The target is an SPFH domain-containing protein from Reichenbachiella sp., possibly just one domain of it.

Target sequence: MQRITIQEGTIGLVFRNGEFSRTISEGTYWIFPFETVVQFEKDNRVGAHPVSDAWVQKRIQAVHQSLLSK

Starting nanobody, numbered sequentially along the chain: QVQLQESGGGLVQAGGSLRLSCAASGHTSNIDEVGWFRQAPGKEREFVGAIEWRGGGTSYADSVKDRFTISRDNAKNTVYLEMNNLKPEDTAVYYCAAIVVTRIGPGYATFRLYWGQGTQVTVSS

Predicted structure:
């Protein structure tokens, strides 16, 4: 397991086996080896962002897939 | 950190053309993609188009497809928005934004979104 820290003012998106699982707020978390985390600032978070969520979501998914290929 | 500066806005007649620039500075090697957005008075900010920093792939909103072209100059860290056949409905403040991705560890990356200050485009009829 890997311990990660989500900074104040940011949120984490947790993916399990290639699929979005959950959001996590600031704090310290234990992440399983099959999980990946993408962290971003709250004013840029998915679903509440005033810009196209599709654009941000597409890039988040592409980066997540890149992390899996390693 | 990434800083973005838009330029090239102004007043143009309907049917005219204008090229906007978005100059990126700072830690630009981690830029994943640059997007263009616009916001007309009293409306929500809307997506115009985007370009992948490394691969050059582009995408566009339907309202500007075939009229706007996004390109980039890696040597100058600058992204361009070429706007042709402009209409009064294109009047807005145009913003560029950069998605910056930093890999921190195995399976762990951060996304940061940086915005420029905006540049006014006014299309008169």
């Amino acid at each position: 397991m890997q311990r990660i820290t989500i900074q104040e003012g940011t949120i984490g998106l947790v993916f399990r086996n290639g699929e979005f699982s959950r959001t996590i707020s600031e704090g310290t978390y234990w992440i399983f080896p099959f999980e990946t985390v993408v962290q971003f600032e709250k004013d840029n978070r998915v679903g509440a962002h005033p810009v196209s969520d599709a654009w941000v979501q597409k890039r988040i998914q592409a980066v997540h897939q890149s992390l899996l290929s390693k | 950190q990434v800083q973005l500066q838009e330029s090239g806005g102004g007043l143009v007649q309907a049917g005219g053309s204008l090229r906007l620039s978005c100059a990126a500075s700072g830690h630009t090697s981690n830029i994943d993609e640059v997007g263009w957005f616009r916001q007309a008075p009293g409306k929500e900010r809307e997506f115009v188009g985007a370009i992948e920093w490394r691969g050059g792939g582009t995408s566009y909103a339907d309202s500007v497809k075939d009229r706007f072209t996004i390109s980039r100059d890696n040597a100058k860290n600058t992204v361009y928005l070429e706007m042709n056949n402009l209409k009064p409905e294109d009047t807005a403040v145009y913003y560029c934004a950069a998605i910056v991705v930093t890999r921190i560890g195995p399976g762990y990356a951060t996304f940061r979104l940086y915005w420029g200050q905006g540049t006014q485009v006014t299309v008169s009829s």

Every structure and outcome here is a prediction, made by evaluating modelled interfaces rather than by measuring anything.

Round one. If the binder undergoes R112K, its complex with the target is predicted to form about as readily as before. The arginine, in CDR3, lies against the target's E41 and forms a salt bridge with it, and lysine does the same. Either positive side chain seems to serve, and the starting design remains the running best.

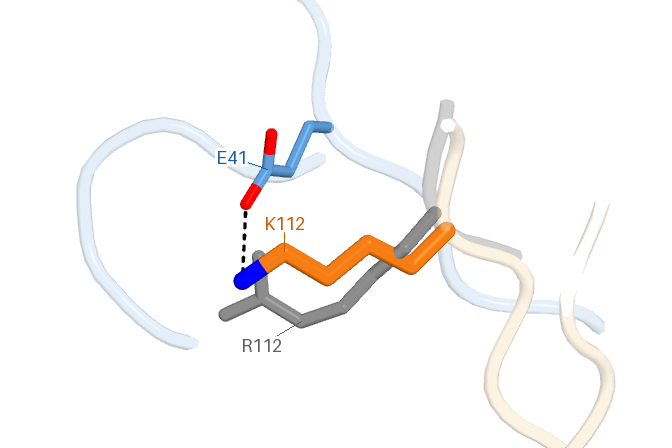
R112K beside the target's E41, with the old side chain in gray, the new one in orange and target residues in blue. Throughout, dashed lines are the polar contacts of just the one model drawn; some don't hold up in repeat predictions, and the text doesn't count them.

In round two, P106D/G107D/L113E is likely a setback. In CDR3, the backbones of P106 and G107 hydrogen-bond to the target's Q2 and V37, while L113 contacts its N44 and W55. The variant cannot be placed reliably, so we have no new contacts to inspect. The acids may disturb the loop or replace a useful hydrophobic contact, but we cannot single one out.

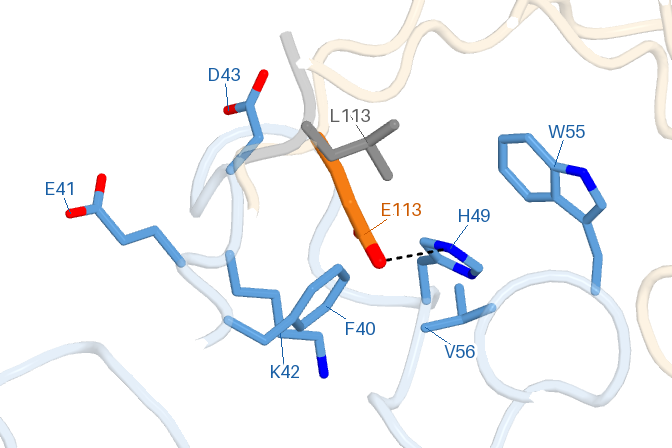
L113E with the target's F40, E41, H49, W55 and V56.

Round three, D32E/G35R/F111N: a far worse binder, by prediction. In CDR1, D32 makes a salt bridge to the target's R59 and G35 only grazes its W55. In CDR3, F111 nestles among the target's V38, F40, R59 and I60. No dependable pose emerges. A polar asparagine in that largely hydrophobic spot is one suspect, and a bulky arginine in place of glycine is another.

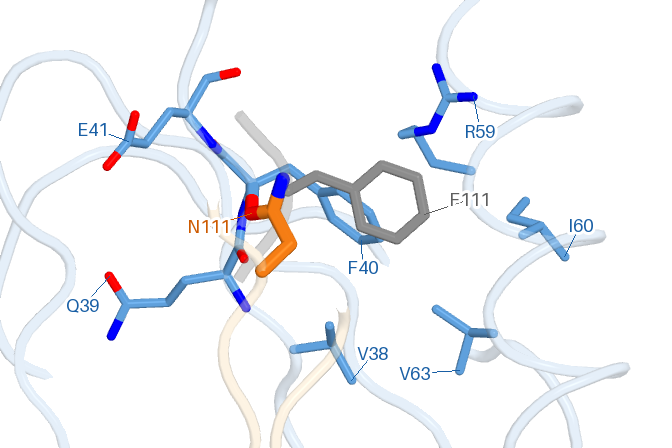
F111N with the target's V38, F40, R59, I60 and V63.

For round four, consider the binder carrying I99H/F111W, which is predicted to underperform the running best. I99, in CDR3, rests against W55 and R59 on the target's helix. Histidine is more polar than isoleucine, and tryptophan needs more room than phenylalanine. Either could spoil the fit, though the modelled complex is too uncertain to say.

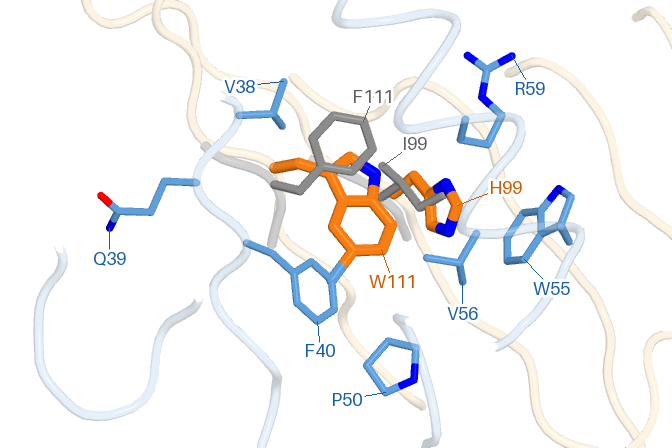
F111W and I99H with the target's V38, F40, W55, V56 and R59.

The predicted outcome of round five, I99K, is a greatly destabilized complex. This mutation comes alone, so the loss belongs to position 99. There is no trustworthy pose, but the likely trouble is that lysine removes a hydrophobic partner for the target's W55 and brings positive charge near its R59.

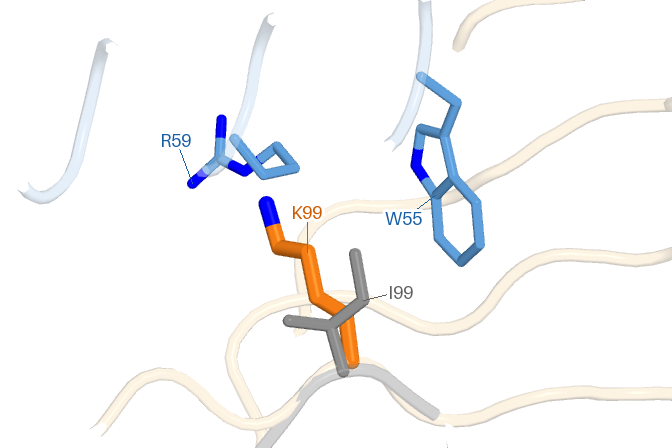
I99K, laid onto the earlier design's pose, with the target's W55 and R59.

In round six the change is F111Y, and the binder's predicted hold on the target is looser. Tyrosine adds only a hydroxyl, yet the model no longer settles on a pose. Perhaps the space among the target's V38, F40 and I60 tolerates neither extra length nor a polar tip. We still have the starting design as the running best.

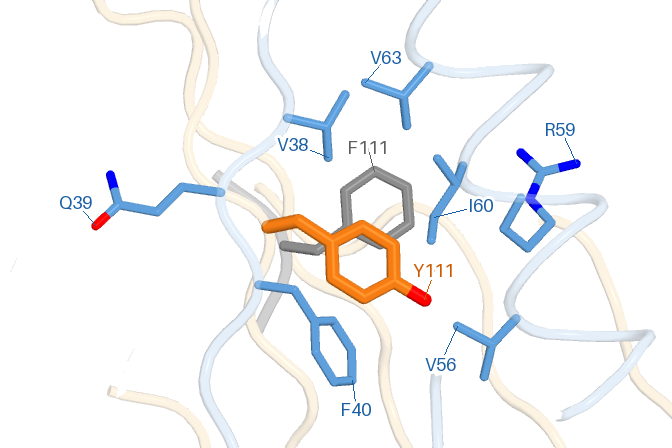
F111Y with the target's V38, F40, V56, R59 and I60.

Round seven. If the binder undergoes Y108F/T110S/R112K, the complex is expected to form more readily. Y108, in CDR3, lies against the target's I4 and V37 and hydrogen-bonds to its Q39 and the backbone of its T5. Phenylalanine gives up those bonds, keeps I4 and V37, and also rests on I6 and Q39. Meanwhile, the binder's positions 110 and 112 now only brush the target's Q39 and E41, respectively.

A nonpolar ring plausibly suits that hydrophobic patch, and R112K alone made no difference, but we cannot divide the credit. All three mutations go into the new running best.

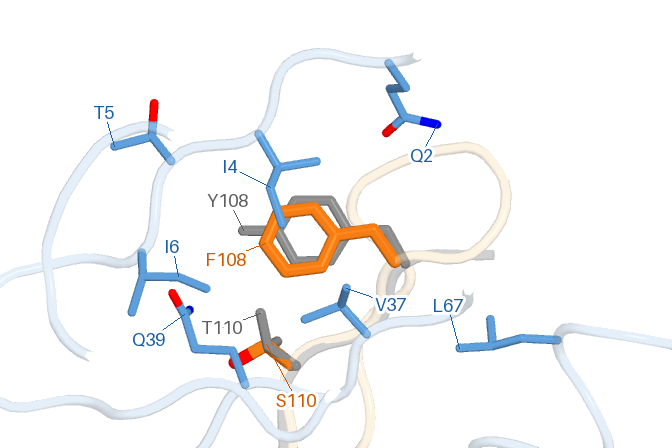
Y108F and T110S with the target's I4, T5, I6, V37 and Q39.

In round eight, F111H is likely a step backward. Histidine preserves the backbone hydrogen bonding to the target's Q39 and the contact with F40, but loses V38, V56, R59 and I60. The binder's R103 also comes close to the target's K70, a like charge. A polar ring seems a poor filler for this pocket, and we keep phenylalanine.

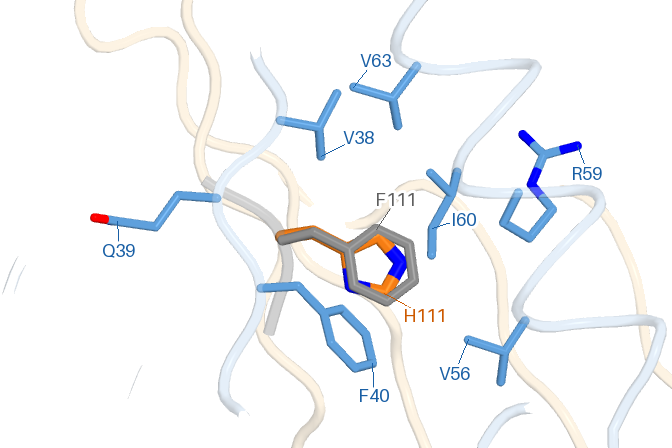
F111H with the target's V38, Q39, F40, V56, R59 and I60.

Round nine, V101Y/G107W: a worse binder, in the prediction. In CDR3, tyrosine touches the target's V63, as valine did. Tryptophan retains the backbone pairing with the target's V37, reaches its Q2, I31, P33 and T36, and hydrogen-bonds to the backbone of P33. The contacts do not explain the loss, and they remind us that touching more of the target need not help.

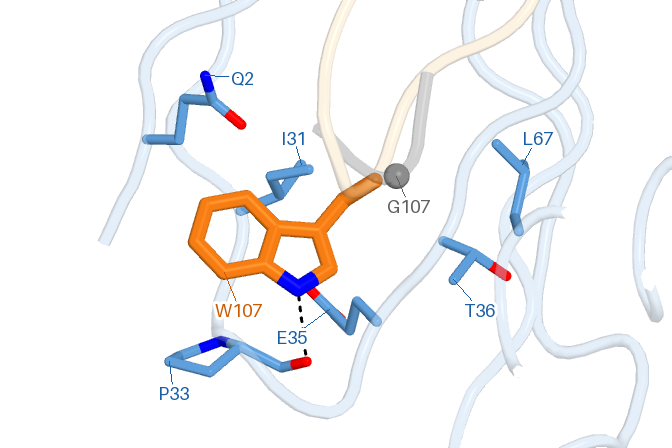
G107W with the target's Q2, I31, P33 and T36.

Round ten gives us the binder carrying S110R, which is predicted to roughly match the running best. Serine hardly meets the target's Q39, whereas arginine reaches out to hydrogen-bond with its Q7. That bond brings no evident gain, perhaps because ordering a long, flexible side chain has its own cost. Serine stays.

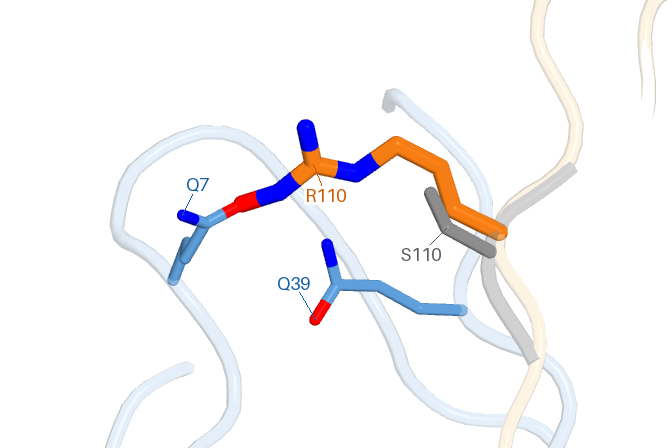
S110R with the target's Q7 and Q39.

The predicted outcome of round eleven, F111V, is a more stable complex. Valine keeps the target's V38, F40 and I60, along with the backbone bonding to Q39, and trades V56 and R59 for V63. Nearby, the binder's L113 picks up the target's V56, and its framework F37 shifts from the target's D53 to V51 and S52.

Why might a smaller residue help? Valine is nonpolar, unlike histidine or the tip of tyrosine, and its branched shape favors the strand conformation that this backbone pairing calls for. Its compactness may also let the neighbors settle. F111V joins the running best.

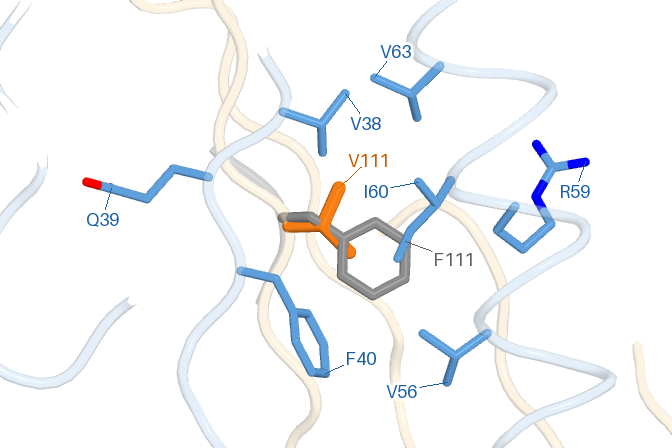
F111V with the target's V38, Q39, F40, I60 and V63.

In round twelve the change is V34I/R103Q/A109T, and the modelled hold on the target is looser. Position 34, in CDR1, only skims the target's W55 either way. In CDR3, R103 has been hydrogen-bonding to the target's S66, and glutamine finds no lasting partner. Threonine at 109 keeps the backbone pairing with the target's V37 and Q39, but touches V63 where alanine touched L67. Losing those helix contacts may be the cost, so we leave these mutations behind.

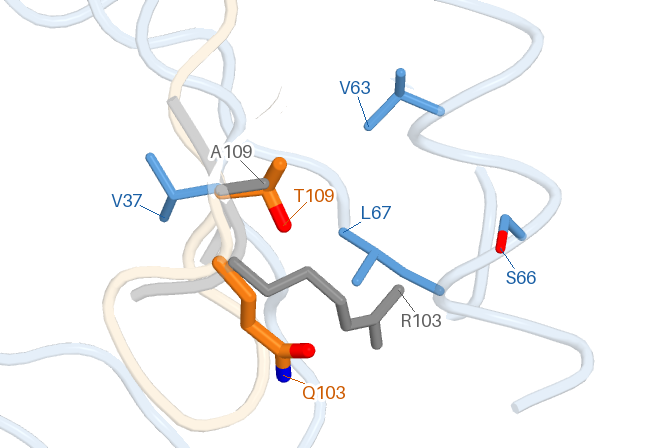
A109T and R103Q with the target's V37, V63, S66 and L67.

Round thirteen. If the binder undergoes D32T/P106I, the complex is expected to form less readily. Isoleucine maintains proline's backbone hydrogen bond to the target's Q2, but threonine loses the salt bridge to its R59. The binder's F37 also slips away from the target's V51 and S52, and I99 from V56. The missing charge is a reasonable suspect, as is losing proline's rigidity.

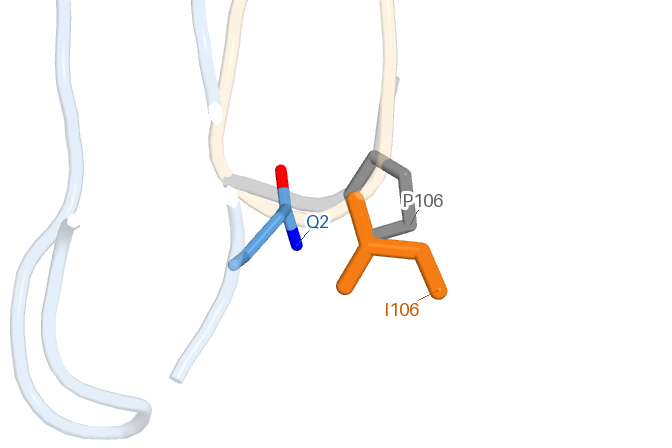
P106I beside the target's Q2.

In round fourteen, D32S/F108L/V111N is likely a major setback. It removes the acid facing the target's R59, the ring lying over its I4, I6 and V37, and the hydrophobic side chain among its V38, F40, I60 and V63. The model finds no convincing arrangement. Asparagine at 111 again accompanies a large loss, though again it has company.

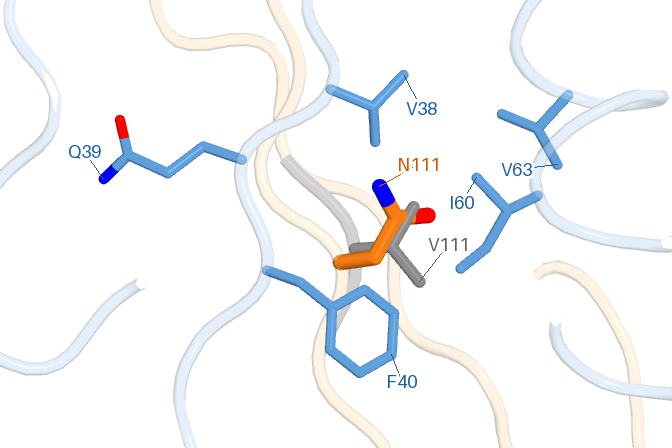
V111N with the target's V38, F40, I60 and V63.

Round fifteen, E33D/V101T: a better binder, by prediction. In CDR1, the shorter aspartate keeps glutamate's salt bridge to the target's R59 and its contact with W55, while giving up the hydrogen bond to W55 and the packing against R59. Threonine, shaped much like valine, still meets the target's V63. The binder's D32 now leans on R59 without a salt bridge, and its F37 and W115 lose the target's V51 and S52, respectively. These contacts offer no clear reason for the gain. Both mutations enter the running best.

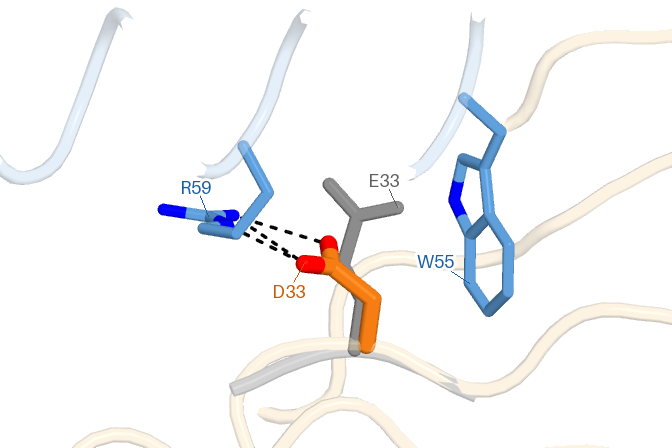
E33D with the target's W55 and R59.

Round sixteen brings the binder carrying V34E/R103L/F108E, which is predicted to fall far short of the running best. Position 34 still makes only glancing contact with the target's W55, and leucine at 103 scarcely reaches L67, on which arginine rested. Glutamate at 108 keeps the target's I4 and hydrogen-bonds to Q39, but abandons I6 and V37. The binder's I104 gains contact with Q39 while S110 loses a hydrogen bond to it. Charge on the hydrophobic patch probably hurts, and an acid at 34, which usually faces a nanobody's core, may too.

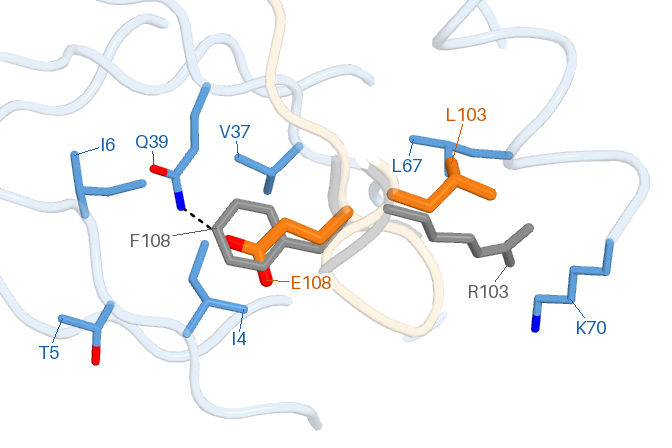
F108E and R103L with the target's I4, I6, V37, Q39 and L67.

The predicted outcome of round seventeen, D32N/V111A, is a much less stable complex. Asparagine has no steady contact with the target's R59. Alanine holds on to the target's F40 and the backbone of Q39, but cannot reach V38, I60 or V63. The binder's A97, I99 and S110 lose contacts with the target's W55, V56 and Q39, respectively, although R103 gains a hydrogen bond to the backbone of the target's S66. Alanine probably underfills the pocket, though D32N may share the blame.

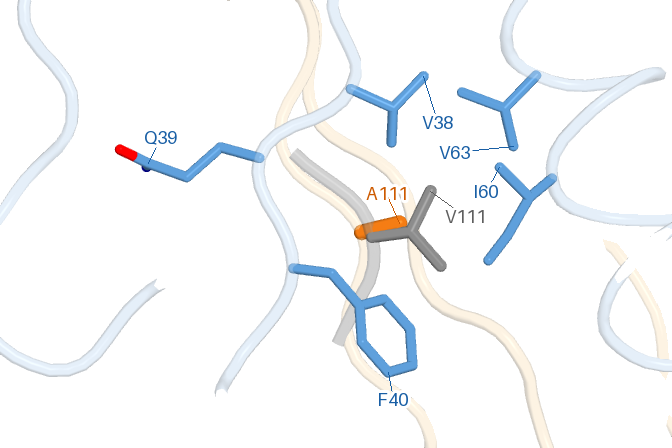
V111A with the target's V38, Q39, F40, I60 and V63.

The best design overall, then, comes from round fifteen and carries E33D/V101T/Y108F/T110S/F111V/R112K. It is predicted to bind far better than the start, with moderate confidence in the modelled interface.

Final sequence: QVQLQESGGGLVQAGGSLRLSCAASGHTSNIDDVGWFRQAPGKEREFVGAIEWRGGGTSYADSVKDRFTISRDNAKNTVYLEMNNLKPEDTAVYYCAAIVTTRIGPGFASVKLYWGQGTQVTVSS

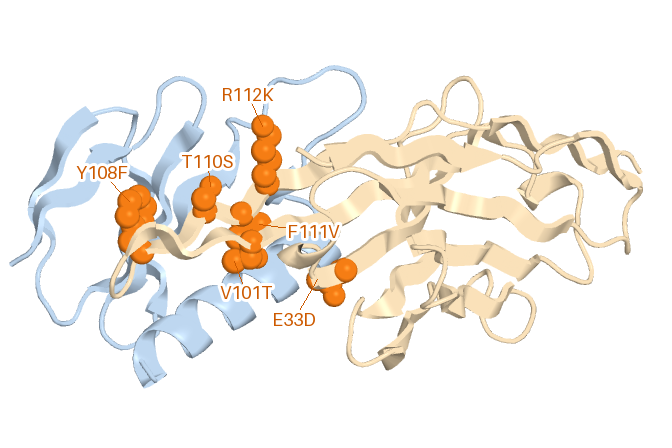
The whole final complex, with the target in pale blue, the binder in pale orange and side chains that differ from the start as orange spheres.

So what does this target want from a binder? The predictions favor a CDR3 that pairs with the target's strand at V37 and Q39, through the backbones of binder positions 107, 109 and 111. At 111 they favor a compact hydrophobic side chain: valine does better than phenylalanine, tyrosine and histidine do worse, and tryptophan, asparagine and alanine appear only in losing combinations. At 108, the favored design lays a nonpolar ring over the target's I4, I6 and V37.

On the target's helix, W55 is surrounded by the binder's F37, F47, A50, A97, I99 and L113, and position 99 appears to need a hydrophobic side chain. The target's R59 is met by acids at binder positions 32 and 33. Every variant that replaces D32 fares worse, although none changes it alone. The binder's small T101 meets the target's V63, its R103 and A109 meet L67, and its framework R45 forms a salt bridge with the target's D53.

Binder position 110 accepts serine or arginine, and 112 accepts arginine or lysine. What the predictions argue against is positive charge at 99, polar groups at 111 and, less certainly, acids along the CDR3 contact surface or extra bulk at 101 and 107.